Swapping residues in a nanobody against fungal TRM112

The target is the fungal multifunctional methyltransferase subunit TRM112.

Target sequence: MRLITHNMLQCHAKGCDPSQSYPLELKEVQLESLDAEYSEDFIRRLIPKLDWNVLVHTAFALGVAELPKELPDVQDEAFLRKVHQVALETRVKEAQMVCNGCGHVYPIKDGVPNMLLQDNEV

Starting nanobody, numbered sequentially along its chain: EVQLVESGGGVVQPGRSLRLSCAASGFDFFFFENHWVRQAPGKGLEWIGNINLFGDPEYNPSLKSLVTISRDDSTNTLYLQMNSLRAEDTAIYYCARSELPGSSGNFIYWGKGTLVTVSS

The two are predicted to dock like this:
Amino acid sequence: MRLITHNMLQCHAKGCDPSQSYPLELKEVQLESLDAEYSEDFIRRLIPKLDWNVLVHTAFALGVAELPKELPDVQDEAFLRKVHQVALETRVKEAQMVCNGCGHVYPIKDGVPNMLLQDNEV
Amino acid sequence: EVQLVESGGGVVQPGRSLRLSCAASGFDFFFFENHWVRQAPGKGLEWIGNINLFGDPEYNPSLKSLVTISRDDSTNTLYLQMNSLRAEDTAIYYCARSELPGSSGNFIYWGKGTLVTVSS
């Protein structure tokens, strides 16, 4: 699971408090790097669509990067390339994604998050 | 709510061109890989192609010369341009979205389809 994917995921379990359903907390994480084609135009268009604070906190917590809390000038190619590395080239191979609202766990196995719910969980 | 609505199907003569549209709502095409798939009468599903996160198309090698896929992010719309249509191109055409943002995977969001009939 890429960090761009994590940024867009929230808990959908029955009875979850919507105010606590995002972000999902990553625990017991194994990371790997991907190669992805860099597109400066894509990264500029991506940044305003992200929850920036969640990306910054996640990147720091995983030891991937220190991203600035305040968005710098998006014309800075070095910054754009760092966002590319963090969002698109950082893969969570194994983890537990935990909802802080209800405690539901979404396992990640071989880079694939299991977002399926059992009948009693819907 | 995630919705995909195909349009532009109908009856068309052989040798003509046709442009199909897929209007999306409840999600941003920007974050997903979007696909065109067709099903001819009595046949299985045939993948036509996709457009990736970067807006780059990929095609079924057997159809590559006959089709063009494009996306308009401002209208959240996917397009399929088909040229030199033949009777064997008669099918229901579906727009499909991948399961997760920023990822390849199974197609779990499908439109209702639009029927294309190529008939003289």
């Amino acid at each position: 699971m890429r960090l761009i994917t994590h940024n867009m995921l929230q808990c959908h379990a029955k009875g979850c408090d919507p105010s606590q359903s995002y972000p999902l907390e990553l625990k017991e994480v194994q990371l790997e790097s991907l190669d992805a084609e860099y597109s400066e135009d894509f990264i500029r268009r991506l940044i305003p669509k992200l929850d920036w604070n969640v990306l910054v906190h996640t990147a720091f917590a995983l030891g991937v990067a220190e991203l600035p809390k305040e968005l710098p000038d998006v014309q800075d190619e070095a910054f754009l390339r760092k966002v590319h590395q963090v969002a698109l080239e950082t893969r969570v191979k194994e983890a537990q994604m935990v909802c802080n609202g209800c405690g539901h766990v979404y396992p990640i196995k071989d880079g694939v998050p299991n977002m399926l719910l059992q009948d009693n969980e819907v | 709510e995630v919705q995909l609505v195909e349009s532009g199907g109908g009856v068309v003569q052989p040798g003509r061109s046709l442009r199909l549209s897929c209007a999306a709502s409840g999600f941003d095409f920007f974050f997903f890989e979007n696909h065109w798939v067709r099903q001819a009468p009595g046949k299985g599903l045939e993948w036509i192609g996709n457009i990736n996160l970067f807006g780059d198309p990929e095609y079924n090698p057997s159809l590559k010369s006959l089709v063009t896929i494009s996306r308009d992010d401002s209208t959240n719309t996917l397009y399929l341009q088909m040229n030199s249509l033949r009777a064997e191109d008669t099918a229901i055409y579906y727009c499909a979205r991948s399961e997760l943002p920023g990822s390849s995977g199974n197609f779990i969001y499908w439109g209702k389809g639009t029927l294309v009939t190529v008939s003289s």

All structures and binding outcomes here are model predictions, and experiments might show something different.

Round 1. What does S104->P in the binder's CDR3 do to the strength of the complex?

Result: Nothing notable is predicted. Neither serine nor proline keeps a lasting contact with the target, which probably explains the indifference. The starting nanobody remains the best design so far.

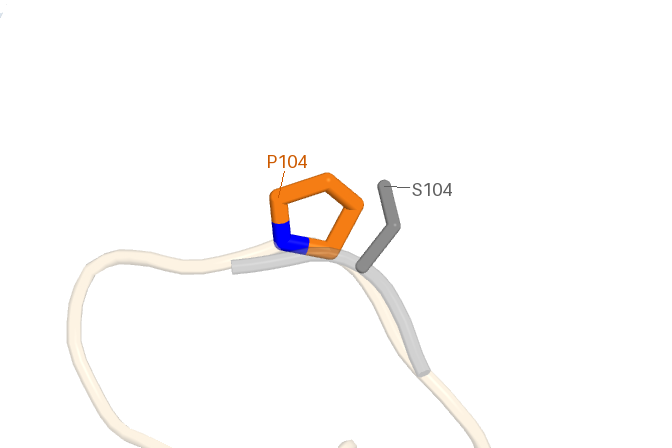
S104->P, with the old side chain gray and the new one orange; target residues, blue when shown, are too distant to appear. Throughout, dashed lines are the polar contacts of just the one model drawn; the discussion ignores those that don't recur across predictions.

Round 2. Would making D28->Y, F31->I and F54->T together improve on the best design so far?

Result: No, it is a predicted setback, and the swaps are dropped. Beforehand, binder D28 forms a salt bridge with target K49, binder F31 lies against target M8, L46 and K49, and binder F54 rests on target S39, F42 and L88. The variant cannot be placed reliably on the target. It gives up a charge and two contacting rings at once, so no single swap can be blamed.

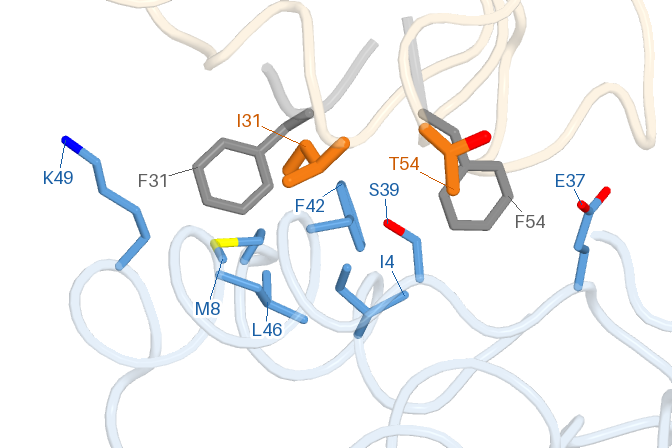
F54->T and F31->I, with target I4, M8, E37, S39, F42, L46 and K49.

Round 3. Imagine a binder that differs from the best design so far only by E58->N and S103->E. How would its affinity compare?

Result: Its predicted affinity is much higher, and both swaps are carried forward. In CDR3, S103 has no stable partner, whereas E103 hydrogen-bonds to the backbone of target R2 and to target T5, against which it also packs. Binder F31 gains contact with target I4, and the backbone of binder G102 gains a hydrogen bond to target R2. The longer glutamate plausibly reaches donors that serine cannot. Binder position 58 makes no steady contact either way, but the two swaps are not tested apart.

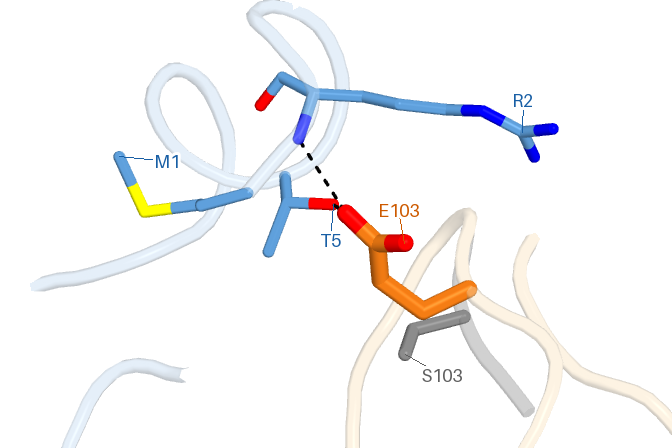
S103->E, with target M1, R2 and T5.

Round 4. Would a variant with D28->Q, F30->Q and F31->Y bind less well than the best design so far?

Result: Yes, it is predicted to bind far less well and is set aside. In CDR1, D28 pairs with target K49, F30 lies against target F42, R45, L46 and K49, and F31 covers target I4, M8, L46 and K49. The variant has no dependable binding position. More polar replacements for the rings probably suit this largely greasy patch poorly, and losing the charge may add to the cost.

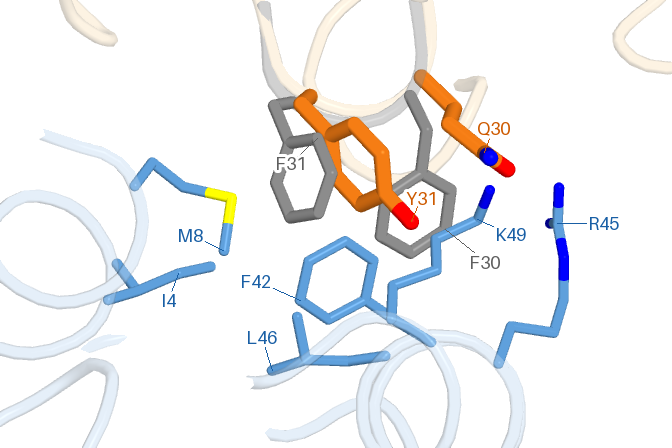
F31->Y and F30->Q laid onto the earlier design's pose, with target I4, M8, F42, R45, L46 and K49.

Round 5. What does P101->Y do to the strength of the complex?

Result: It greatly weakens the modelled complex, so proline stays. Binder P101 hydrogen-bonds through its backbone to target T5 and nestles against target T5, M8 and L9. With tyrosine, no convincing arrangement emerges. The large ring may not fit, and CDR3 may also miss proline's rigidity.

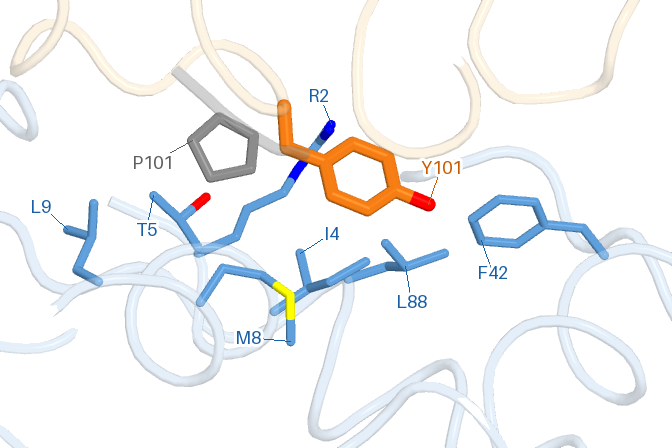
P101->Y laid onto the earlier design's pose, with target residues including I4, T5, M8 and L9.

Round 6. Would adopting F32->Y improve on the best design so far?

Result: No, it is predicted to be a lateral change and is not kept. Although binder position 32 follows two closely engaged CDR1 rings, neither phenylalanine nor tyrosine there holds a contact with the target. The added hydroxyl apparently has little to act on.

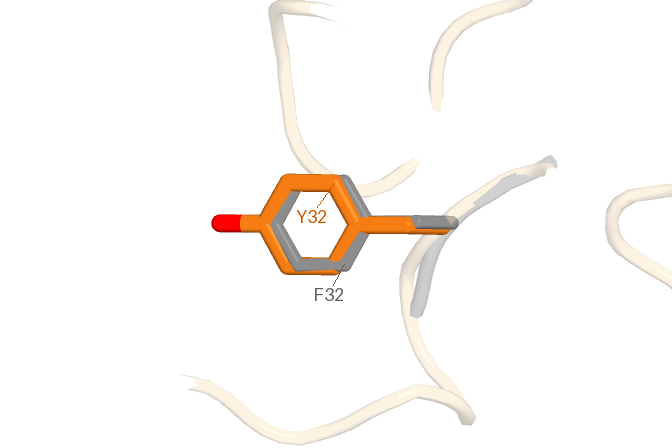
F32->Y, with no target residue near enough to draw.

Round 7. Suppose the only difference from the best design so far is F54->E. How would affinity compare?

Result: Predicted affinity is lower, and the swap is dropped. In CDR2, F54 rests on target F42 and L88, while glutamate only grazes those two and target E37. A likely problem is the negative charge, placed beside hydrophobic side chains and another acid.

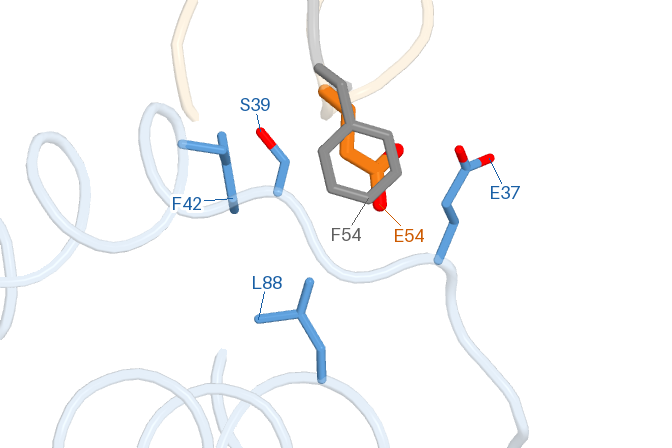
F54->E, with target E37, S39, F42 and L88.

Round 8. Would the P101->A variant bind less well than the best design so far?

Result: Yes, it is expected to bind less well, so proline is retained. Binder A101 keeps the backbone hydrogen bond to target T5 and the contact with target M8, but no longer packs against target T5 and L9. The penalty is milder than with tyrosine. Together, the two swaps suggest a snug site that proline fills, alanine underfills and tyrosine overcrowds.

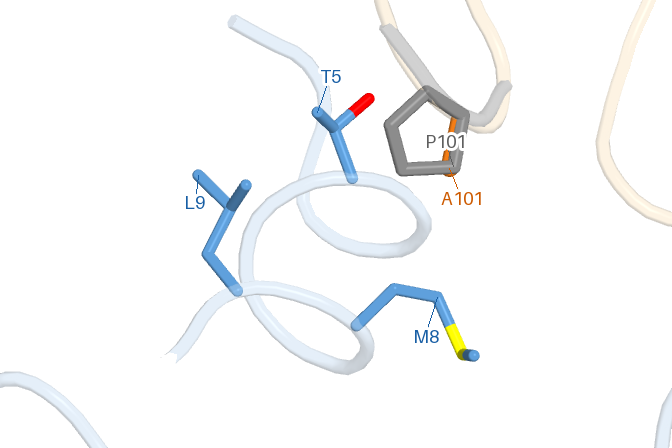
P101->A, with target T5, M8 and L9.

Round 9. What do F30->Q and G102->F together do to the strength of the complex?

Result: They sharply weaken it in the prediction, and neither is kept. Before the swaps, binder F30 sits on target F42, R45, L46 and K49, and the backbone of binder G102 bonds to target R2. Afterwards the binder's placement is uncertain. Glutamine offers less hydrophobic surface, and a ring in place of glycine could crowd CDR3; either or both might be responsible.

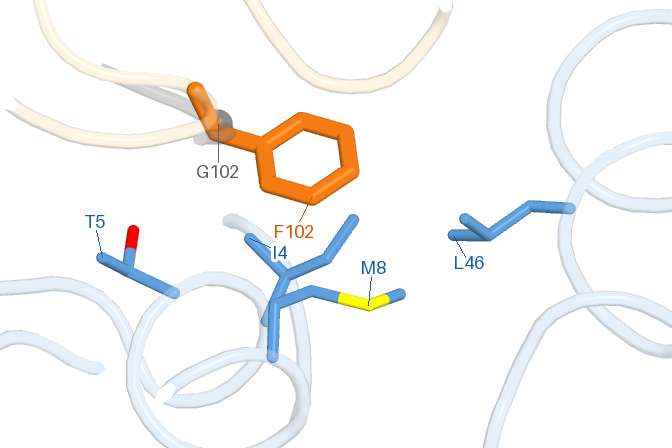
G102->F, with target I4, T5, M8 and L46.

Round 10. Would a variant with F30->D and L100->T be an improvement on the best design so far?

Result: No, it is a large predicted setback and is discarded. The swaps replace the binder ring that meets target F42, R45, L46 and K49, along with the CDR3 leucine that leans on target P113. No trustworthy pose results. Aspartate might seem a good partner for target R45 and K49, but their long carbon stems, together with the hydrophobic neighbors, may prefer a ring. Threonine's share of the loss is unknown.

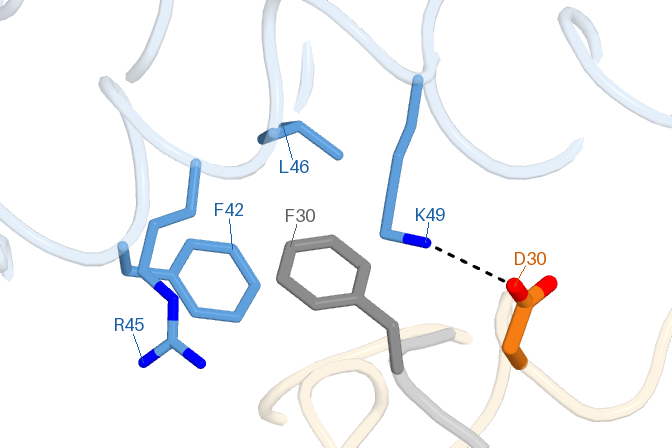
F30->D, with target F42, R45, L46 and K49.

Round 11. Imagine the best design so far altered only by F54->G, F107->P and I108->T. How would its affinity compare?

Result: Computed affinity is higher, and all three swaps are carried forward. Binder F54 packs against target F42 and L88, whereas G54 merely brushes target S39 and F42. CDR3 positions 107 and 108 have no persistent target contact before or after. The contacts do not explain the gain, and no one swap can take the credit. In this combination, at least, the ring at binder position 54 is dispensable.

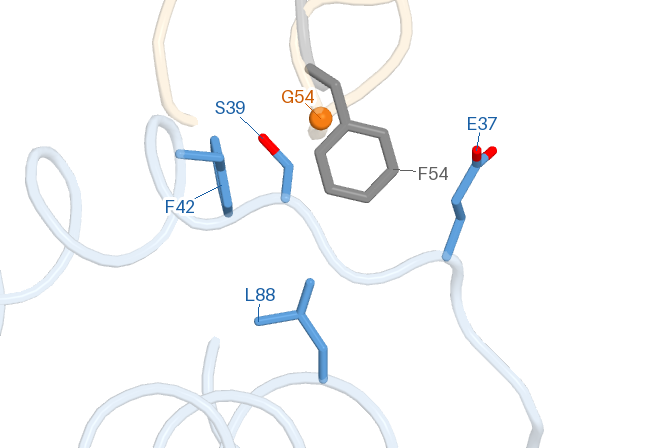
F54->G, with target E37, S39, F42 and L88.

Round 12. Would a variant with F30->W and S104->G bind less well than the best design so far?

Result: Yes, predicted binding is far weaker, and both swaps are dropped. Binder W30 meets the same target residues as phenylalanine: F42, R45, L46 and K49. Binder S104 has a glancing contact with target R2, which glycine lacks. These small differences hardly account for the loss. Tryptophan may fit the patch awkwardly, or glycine may loosen CDR3.

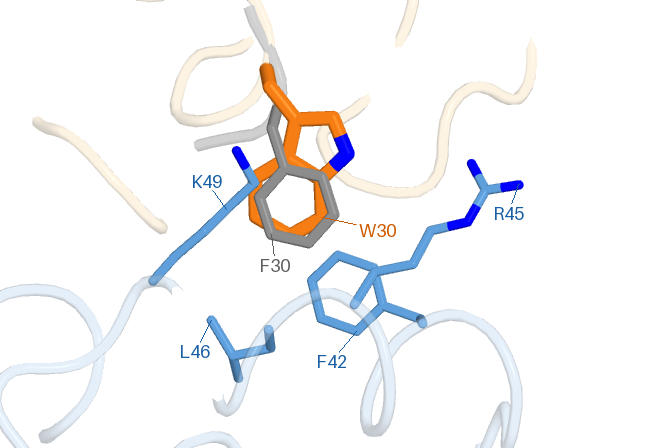
F30->W, with target F42, R45, L46 and K49.

Round 13. What does L53->M do to the strength of the complex?

Result: It strengthens the modelled complex and joins the best design so far. In CDR2, L53 only skims target R2 and F42, while M53 settles against target I4 and F42. Methionine's longer, unbranched chain probably reaches hydrophobic surface that leucine cannot cover well. Since this swap comes alone, the gain belongs to it.

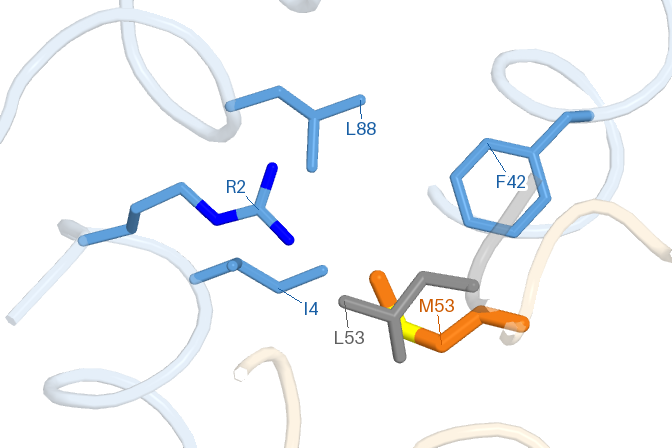
L53->M, with target R2, I4, F42 and L88.

Round 14. Would introducing D28->S and L100->I improve on the best design so far?

Result: No, the prediction is a major setback, and neither swap is kept. Binder S28 loses aspartate's salt bridge to target K49 and finds no steady substitute. Binder I100 still rests on target P113, as leucine does. The missing charge pair is the more visible explanation, although isoleucine's branching near the backbone could also disturb CDR3.

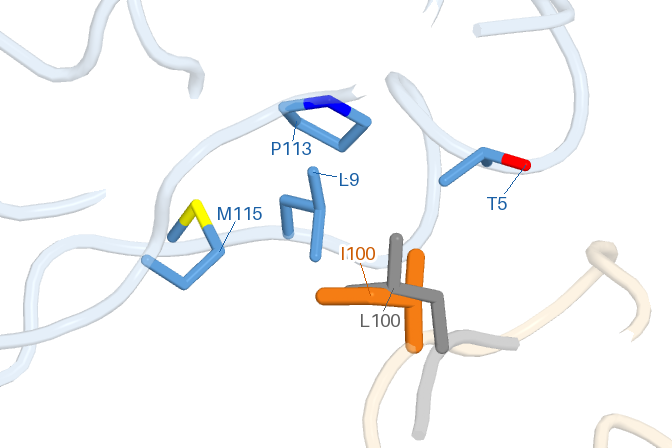
L100->I, with target T5, L9, P113 and M115.

Round 15. Picture a binder that differs from the best design so far only by F31->Y and G102->L. How would its affinity compare?

Result: Its expected affinity is much lower, and the variant is set aside. Beforehand, binder F31 lies among target I4, M8, L46 and K49, and binder G102 makes a backbone hydrogen bond to target R2. The variant has no reliable bound arrangement. Burying a hydroxyl may be costly, as may adding bulk at the glycine. Both ideas fit rounds 4 and 9, but neither position is ever changed alone.

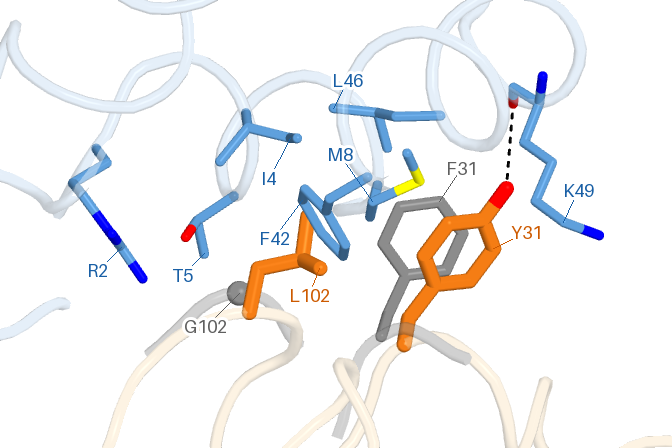
F31->Y and G102->L, with target R2, I4, T5, M8, F42, L46 and K49.

The overall best design carries L53->M, F54->G, E58->N, S103->E, F107->P and I108->T. It is predicted to bind far better than the starting nanobody, and its interface is modelled with confidence.

Final sequence: EVQLVESGGGVVQPGRSLRLSCAASGFDFFFFENHWVRQAPGKGLEWIGNINMGGDPNYNPSLKSLVTISRDDSTNTLYLQMNSLRAEDTAIYYCARSELPGESGNPTYWGKGTLVTVSS

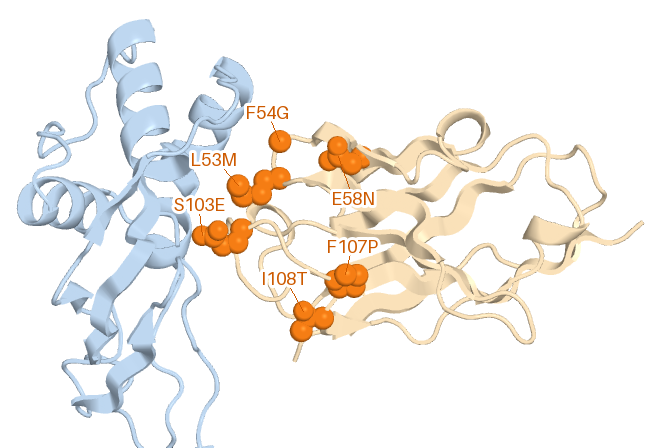
The whole final complex, with the target pale blue, the binder pale orange and side chains that differ from the start as orange spheres.

Against this target, the predictions favor a hydrophobic center supported by well-placed polar contacts. Phenylalanines at binder positions 30 and 31 cover the helical surface formed by target I4, M8, F42, R45, L46 and K49, and a flexible methionine at binder position 53 adds packing on target I4 and F42. Acidic binder residues D28 and D73 pair with target K49 and R45, respectively.

In CDR3, the predictions favor leucine at 100 against target P113, compact proline at 101 against target M8 and L9, glycine at 102 with its backbone bonded to target R2, and glutamate at 103 reaching target M1, R2 and T5.

They disfavor tyrosine or alanine at binder position 101, and glutamate at binder position 54, where glycine is acceptable. With less certainty, because these swaps come in groups, they also argue against removing the binder's charge at 28, replacing its phenylalanines at 30 and 31 even with other aromatics, changing its leucine at 100, or adding bulk at 102.